Mutational analysis of a nanobody designed against a Flavobacteriales N-acetyltransferase

Target N-acetyltransferase, possibly a single domain of the protein: MGNLIINDNTFLRQFEVEIEKDLAKIEYALQDRKIFLTKLIIPSSNSNPDFEETFIREVFEIIKEKNIRIMPTSPQIRKFIKKHKEFKNLLPIGVRL

Starting nanobody: QVQLVESGGGLVQAGGSLRLSCGASGTTDVLYRMGWYRQASGKQRELVASILSNGNTNYADSVKGRFTISRDNAKNTVYLQMNSLKPEDTAVYYCKAIEFPGRRFAIYWGQGTQVTVSS

The predicted pose of the binder on its target:
Amino acid sequence: MGNLIINDNTFLRQFEVEIEKDLAKIEYALQDRKIFLTKLIIPSSNSNPDFEETFIREVFEIIKEKNIRIMPTSPQIRKFIKKHKEFKNLLPIGVRL
Amino acid sequence: QVQLVESGGGLVQAGGSLRLSCGASGTTDVLYRMGWYRQASGKQRELVASILSNGNTNYADSVKGRFTISRDNAKNTVYLQMNSLKPEDTAVYYCKAIEFPGRRFAIYWGQGTQVTVSS
């Protein structure tokens, strides 16, 4: 398990991780105490097959500490929650995937 | 660069106790969050307990009342007192720390320490 540095770029509204000379990104929008995770971008220079899942997981842990509900509008993030049911309680009440 | 070193793991009989320690080096700042995760063979890694720099704690339901997390901010060290151990507590225990300078989340993991609880 490796160390990870995630930058919360509140100006661009995205979580970022540097991979070589590129950025992996999870774009978001904040509305009514919810965070909409709208787009996941993994650069082609990424050689780690576990990186996407690790990145999403650590972002979810950051959000969990803020007591904000998650609206996963990105397909990859919706798939992640379906696979990892321990994060289902971060969805707003009544939201189903 | 922050490095986490766990100690205190080992073999213990059910009903026994162990105390895990995790020291952080490579920073003089108080780490925002420190905690313990565990991974049993074939299972996903799960939170055991976490503690913020202000002392606020969070525990998994499965360990409440049996495990106590504490920290020494001067030493950047986190402890996990594990009482009334059960065979299902058998796992590799990992220390995790989060450094939070502004909006940058630097997430560090230790290498893990094995805890084995025999019946």

The site comprises the target's N-terminus, the strand from Leu4 to Asp8, and a helical face from Glu58 to Lys66. The binder's CDR3 pairs with the strand through backbone hydrogen bonds, while its Arg33 and Lys96 form salt bridges with target Glu65 and Glu58, respectively. Residues are numbered sequentially along each chain, without an antibody scheme. All structures and binding outcomes are computed, and none has been measured.

The first variant is Y32K+F105L+I107M. Binder Tyr32 grazes target Glu65, Phe105 lies against target Ile6 and Ile62, and Ile107 against Leu4, Ile6 and Glu58. Carrying these mutations, the binder is predicted to be much weaker than the starting design. No reliable complex emerges. Reshaping two hydrophobic contacts at once may unseat CDR3, although Lys32 could also contribute.

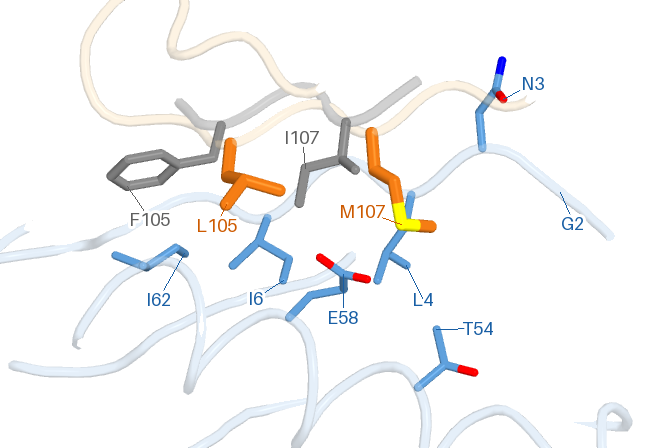
I107M and F105L near target Leu4, Ile6, Glu58 and Ile62, with old side chains gray, new ones orange and target residues blue. Dashes in these pictures mark polar contacts in a single prediction; the description keeps to bonds found in a majority of the models.

In N58A+F105Y, binder Asn58 has no persistent contact, while Phe105 covers target Ile6 and Ile62. With both mutations in place, the modelled binder holds the target more tightly and becomes the best design so far. Tyr105 keeps the ring contacts and adds a hydrogen bond to target Lys66. Because Ala58 makes no contact either, the new hydroxyl is the likelier cause.

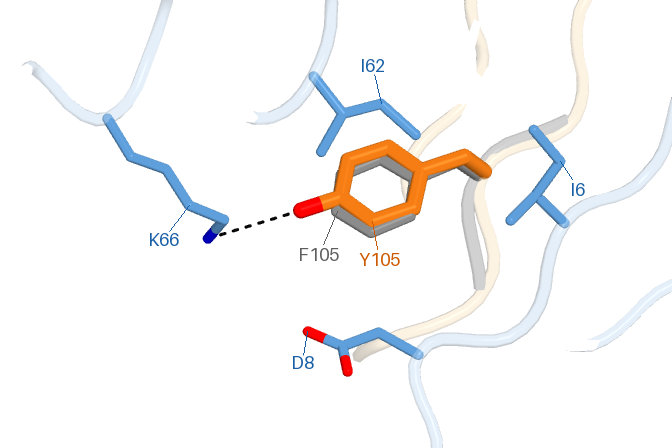
F105Y with target Ile6, Asp8, Ile62 and Lys66.

I98P+Y108F replaces binder Ile98, which brushes target Glu65, and Tyr108, which rests on target Asn3. In the prediction, the pair appears to compromise binding severely, and it is dropped. The binder cannot be placed with confidence. Proline restricts the backbone and lacks an amide hydrogen, so it may distort the base of CDR3, but the lost hydroxyl at 108 is not tested separately.

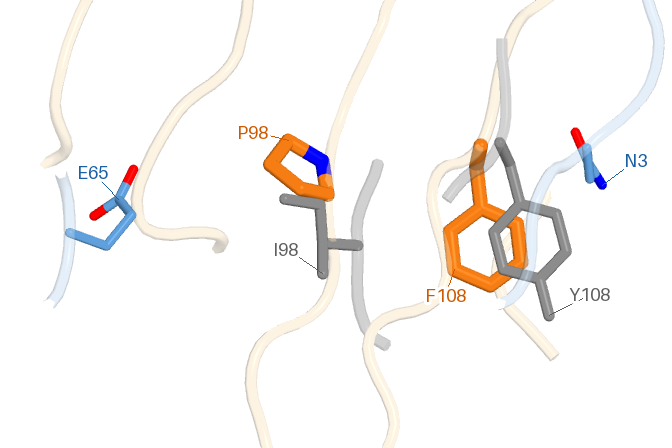
Y108F and I98P with target Asn3 and Glu65.

R104Y+I107F+Y108L alters binder residues that touch target Ile5 (Arg104), Leu4, Ile6 and Glu58 (Ile107), and Asn3 (Tyr108). This variant is predicted to be a weaker binder than the best design so far. Tyr104 additionally reaches target Asn7, Leu108 still meets Asn3, and Phe107 trades side-chain contact with Leu4 for Ile62. Binder Tyr32 gains a hydrogen bond to target Glu65, but Tyr105 slips off Ile6, suggesting that the added rings disturb the fit.

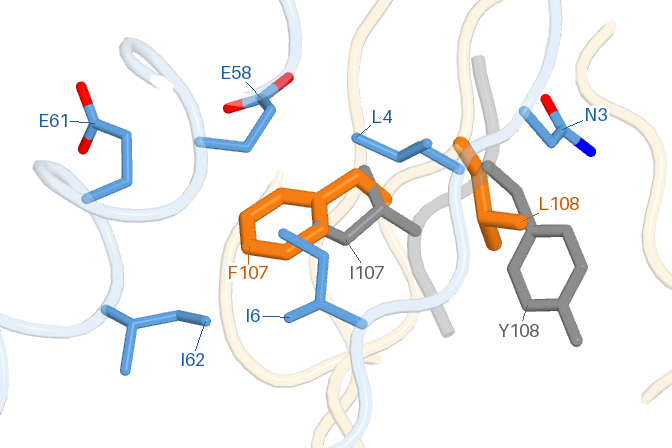
I107F and Y108L with target Asn3, Leu4, Ile6, Glu58 and Ile62.

R33D+R103L+Y105M changes the binder's Arg33, paired with target Glu65, Arg103, lying on target Asp8 and Thr10, and Tyr105, which contacts Ile6, Ile62 and Lys66. Once these are introduced, predicted binding is far looser, and the variant is discarded. No dependable pose is found. Asp33 would face an acidic patch and Met105 has neither ring nor hydroxyl, so several causes are plausible.

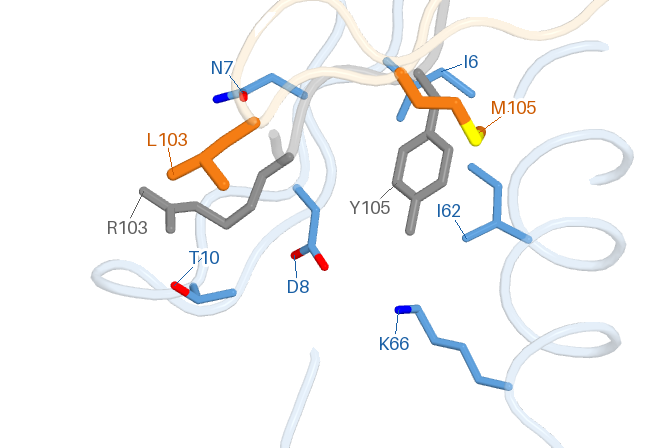
R103L and Y105M laid onto the earlier design's pose, with target Ile6, Asp8, Thr10, Ile62 and Lys66.

In P101E+R103Q+R104I, binder Pro101 makes no lasting contact, Arg103 lies along target Asp8 and Thr10, and Arg104 touches target Ile5. The combination appears to boost computed binding and is carried forward. Gln103 keeps the backbone bond to Asp8 and hydrogen-bonds to Thr10, Ile104 contacts Asn7, and Glu101 stays free. Binder Arg33 gains a salt bridge to target Glu61, although Tyr105 loses contact with Ile6. Isoleucine's preference for strands may help, but no mutation can be credited alone.

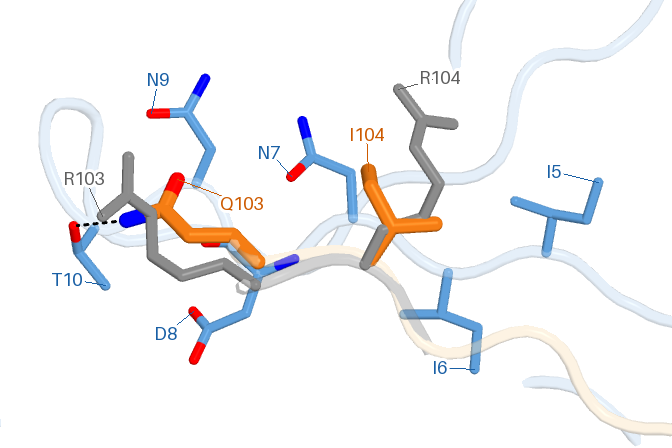
R103Q and R104I with target Ile5, Asn7, Asp8 and Thr10.

R33Q+N56R exchanges binder Arg33, now bridging target Glu61 and Glu65, and Asn56, which has no regular partner. Carrying both, the binder is predicted to be about as strong as the best design so far, which stays in place. Gln33 only skims Glu65, while Arg56 forms a salt bridge with it. The relocated charge probably offsets the lost one.

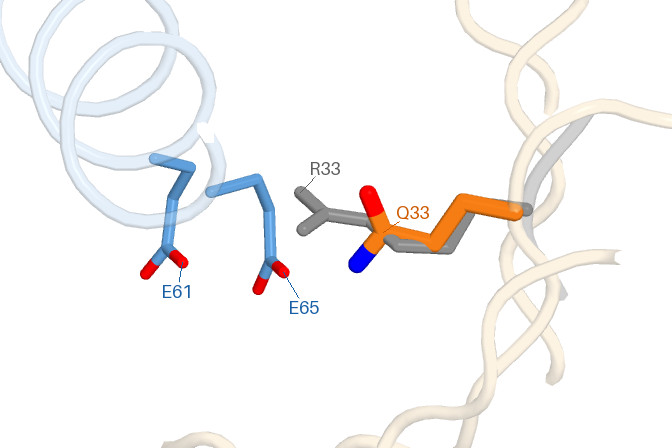
R33Q with target Glu61 and Glu65.

Y32F+Y105I+I107V affects the binder's Tyr32, hydrogen-bonded to target Glu65, Tyr105, set against target Ile62, and Ile107, touching Ile6 and Glu58. With these substitutions, the modelled binder holds the target more loosely. Phe32 touches Glu65 without a hydrogen bond, Ile105 contacts Ile6 and Ile62, and Val107 meets Leu4 instead of Ile6. Binder Gln44 also loses its bond to target His84. Strand pairing survives, so the missing hydroxyls and smaller side chains may be responsible.

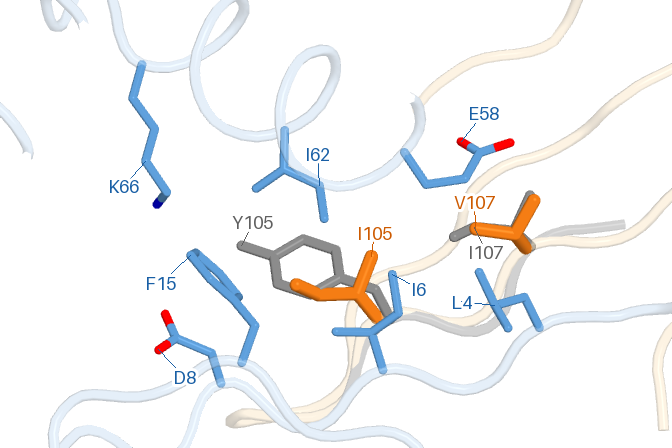
Y105I and I107V with target Leu4, Ile6, Glu58, Ile62 and Lys66.

L52I+I104T replaces binder Leu52, marginally in contact with target Glu65, and Ile104, which rests on target Asn7. The pair appears to compromise predicted binding and is not kept. Ile52 makes no consistent contact, Thr104 hydrogen-bonds to Asn7, and binder Arg33 loses its bridge to target Glu61. The new polar bond apparently does not make up for these losses and the reduced nonpolar surface.

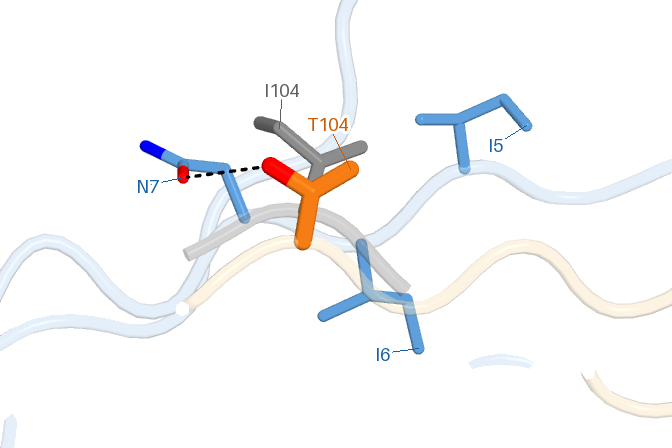
I104T with target Ile5, Ile6 and Asn7.

R33Q+L52N+N56R revisits binder Arg33, paired with target Glu61 and Glu65, Leu52, at the edge of Glu65, and the unengaged Asn56. This variant is predicted to be a stronger binder and becomes the best design so far. Gln33 hydrogen-bonds to both glutamates, Asn52 to Glu65, and Arg56 to the backbone of target Lys64. Binder Tyr32 now bonds to the backbone of target Ile62, while the Gln44 bond to target His84 is lost. Since R33Q+N56R was neutral, L52N makes the difference in this background, probably by completing a hydrogen-bond network around Glu65.

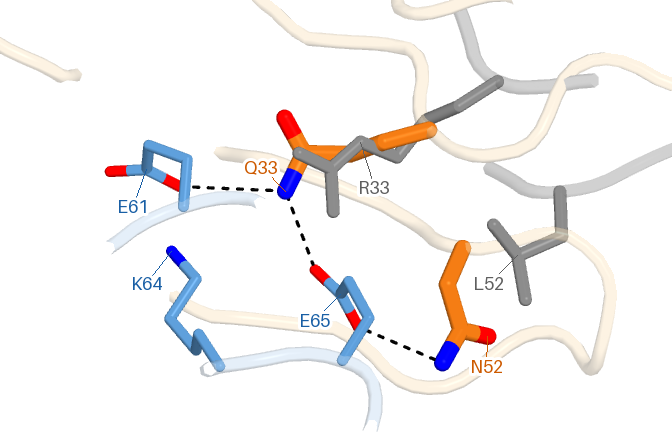
R33Q and L52N with target Glu61, Lys64 and Glu65.

In D29V+I104L, binder Asp29 has no stable contact and Ile104 touches target Asn7. Once both are changed, the binder is expected to bind more tightly, and the pair is retained. Leu104 spans target Ile5 and Asn7, although binder Gln103 loses its bond to target Thr10. Leucine's shape plausibly covers the strand better, but an indirect effect of Val29, which makes no contact, remains possible.

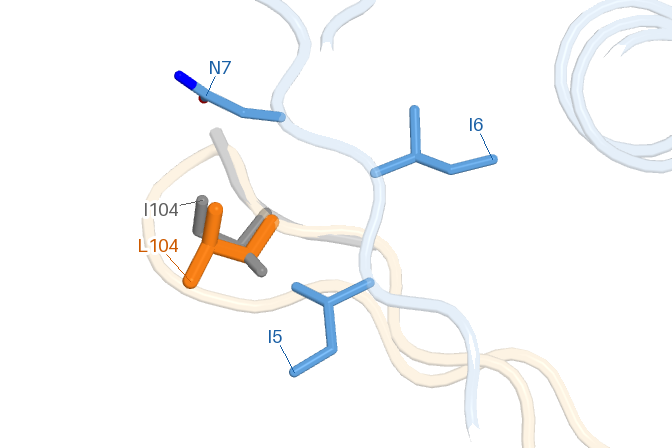
I104L with target Ile5, Ile6 and Asn7.

Q33R+Q103G replaces binder Gln33, bonded to target Glu61 and Glu65, and Gln103, whose backbone pairs with target Asp8. In the calculation, the pair appears to compromise binding heavily and is rejected. Arg33 bridges both glutamates but sits near the like charge of target Lys64, which loses a hydrogen bond from binder Ser50. Gly103 keeps the backbone pairing. Repulsion, a more flexible CDR3, or both may outweigh the salt bridges.

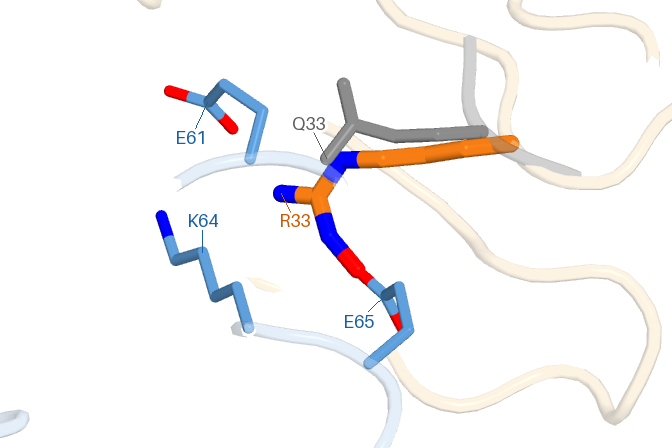
Q33R with target Glu61, Lys64 and Glu65.

I98V+L104Y alters binder Ile98, lightly touching target Glu58, Glu61 and Ile62, and Leu104, lying across target Ile5 and Asn7. Carrying these, the binder is predicted to be far weaker than the best design so far. Val98 falls out of contact and Tyr104 retains only Asn7. Binder Tyr32 also leaves target Ile62, and Gln33 loses its bond to Glu61, suggesting that Ile98 may support the residues facing the helix.

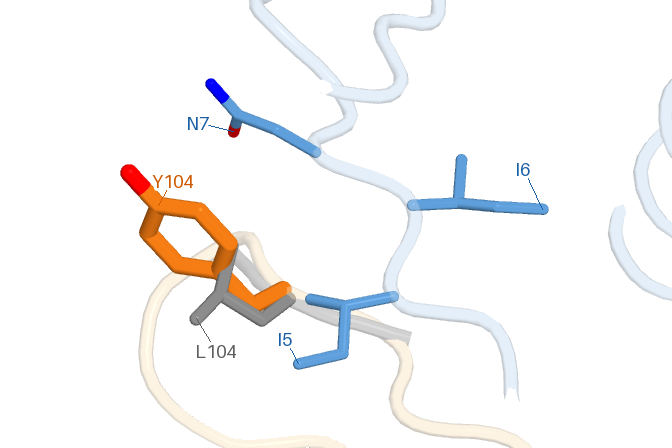
L104Y with target Ile5, Ile6 and Asn7.

R56K+Y105F changes binder Arg56, bonded to the backbone of target Lys64, and Tyr105, which contacts target Asp8 and Ile62 and bonds to Lys66. With these conservative mutations, the modelled binder holds the target more loosely and is set aside. Lys56 merely grazes target Lys64 and Asn67, while Phe105 keeps the ring contacts but cannot bond to Lys66. The two lost hydrogen bonds probably explain the decline.

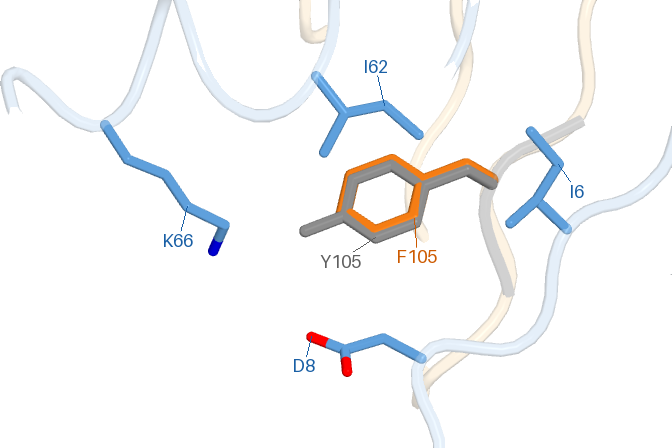
Y105F with target Ile6, Asp8, Ile62 and Lys66.

In Y32T+L104H+A106T, binder Tyr32 bonds to the backbone of target Ile62 and contacts Ile62 and Glu65, Leu104 covers target Ile5 and Asn7, and Ala106 brushes Leu4 and Ile5. The set appears to compromise predicted binding greatly and is dropped. Thr32 reaches only Glu65, His104 keeps both neighbors, and Thr106 rests on Ile5, while binder Tyr105 leaves target Asp8. Losing tyrosine's reach at 32 is a likely cost, and the more polar His104 may add to it.

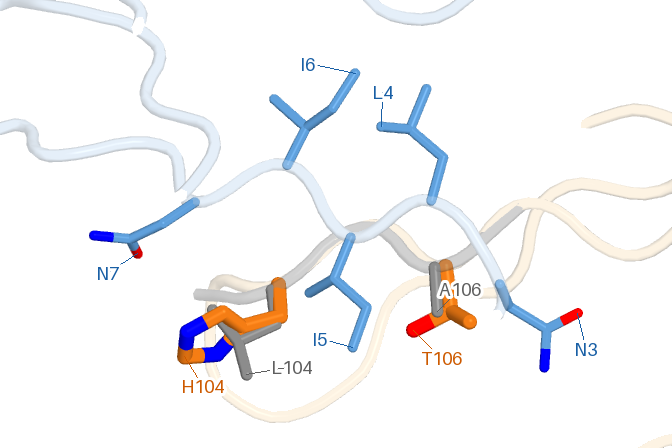
L104H and A106T with target Leu4, Ile5, Ile6 and Asn7.

Q33Y+Q103R+L104I replaces the binder's Gln33, bonded to target Glu61 and Glu65, Gln103, paired with target Asp8, and Leu104, on Ile5 and Asn7. The resulting binder is predicted to be weaker than the best design so far. Tyr33 touches Glu65 but forms neither hydrogen bond, Ile104 misses Ile5, and binder Ser50 releases target Lys64. Arg103 gains a bond to target Thr10, which seems insufficient compensation.

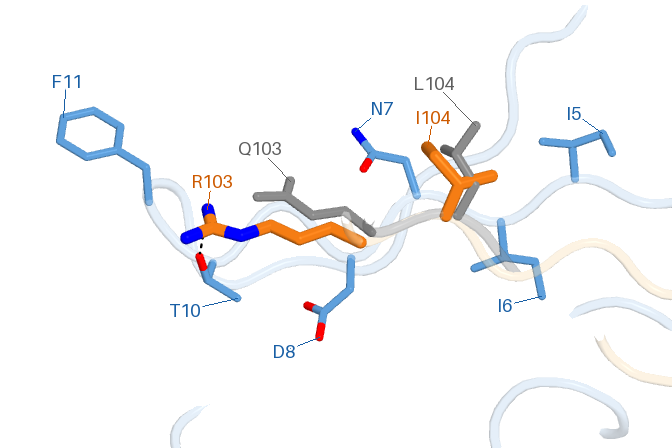
Q103R and L104I with target Ile5, Asn7, Asp8 and Thr10.

Q33R+T57A+Q103G again changes binder Gln33, at target Glu61 and Glu65, and Gln103, at target Asp8, along with the noncontacting Thr57. Once they are introduced, computed binding is much looser, and the variant is not kept. Arg33 bridges only Glu61 and again approaches target Lys64, whose bond to binder Ser50 disappears. Ala57 makes no contact. The outcome echoes Q33R+Q103G without separating the roles of arginine and glycine.

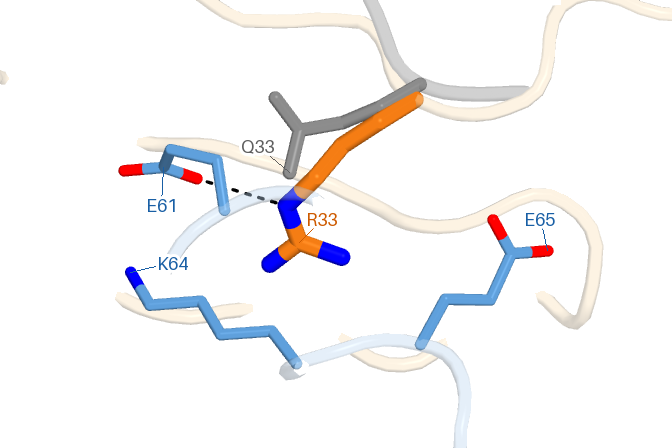
Q33R with target Glu61, Lys64 and Glu65.

N52S+Y105L replaces binder Asn52, hydrogen-bonded to target Glu65, and Tyr105, which engages target Ile6, Asp8, Ile62 and Lys66. In the model, the pair appears to compromise binding sharply and is discarded. No credible complex is obtained. Serine may be too short to reach Glu65, and leucine lacks the ring and hydroxyl, so the grip on helix and strand could weaken together.

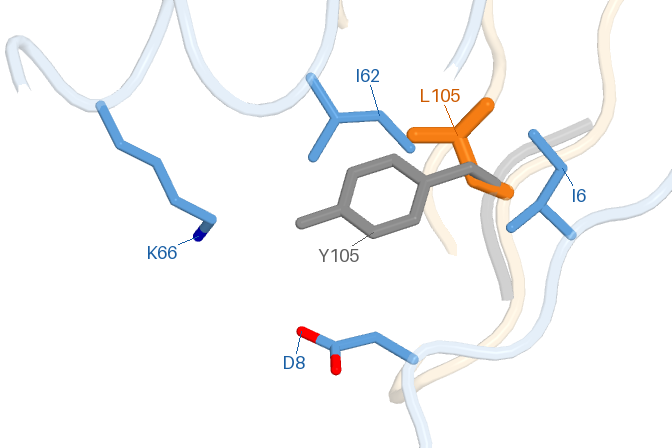
Y105L with target Ile6, Asp8, Ile62 and Lys66.

The best design overall carries D29V+R33Q+L52N+N56R+N58A+P101E+R103Q+R104L+F105Y. It has a confidently modelled interface and is predicted to bind far better than the starting nanobody.

Final nanobody: QVQLVESGGGLVQAGGSLRLSCGASGTTVVLYQMGWYRQASGKQRELVASINSNGRTAYADSVKGRFTISRDNAKNTVYLQMNSLKPEDTAVYYCKAIEFEGQLYAIYWGQGTQVTVSS

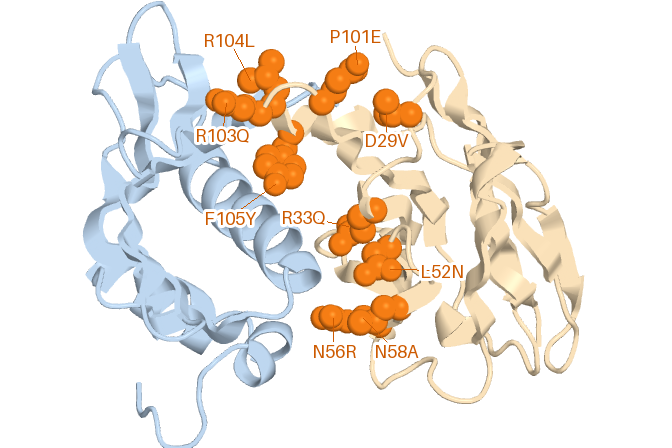
The final complex, with the target pale blue, the binder pale orange and side chains that differ from the start as orange spheres.

On this target, the predictions favor a CDR3 whose backbone at 103, 105 and 107 pairs with target Asp8, Ile6 and Leu4. Its preferred side chains are leucine at 104 over target Ile5 and Asn7, tyrosine at 105 reaching Ile62 and Lys66, and isoleucine at 107 against Leu4, Ile6 and Glu58. Binder Lys96 pairs with target Glu58, Tyr108 meets Asn3, and framework Arg45 and Trp109 contact Met1, although of these only Tyr108 was varied.

Against the target helix, the predictions favor hydrogen-bonding side chains: binder Tyr32 to the Ile62 backbone, Gln33 to Glu61 and Glu65, Asn52 to Glu65, and Ser50 and Arg56 to Lys64. They disfavor nonaromatic residues at 105, polar or aromatic ones at 104, replacements for Tyr32, Ile98 or Ile107, aspartate at 33, and, once the hydrogen-bond network is present, arginine at 33 together with glycine at 103. Because every variant combines mutations, most of these preferences remain inferences about individual positions.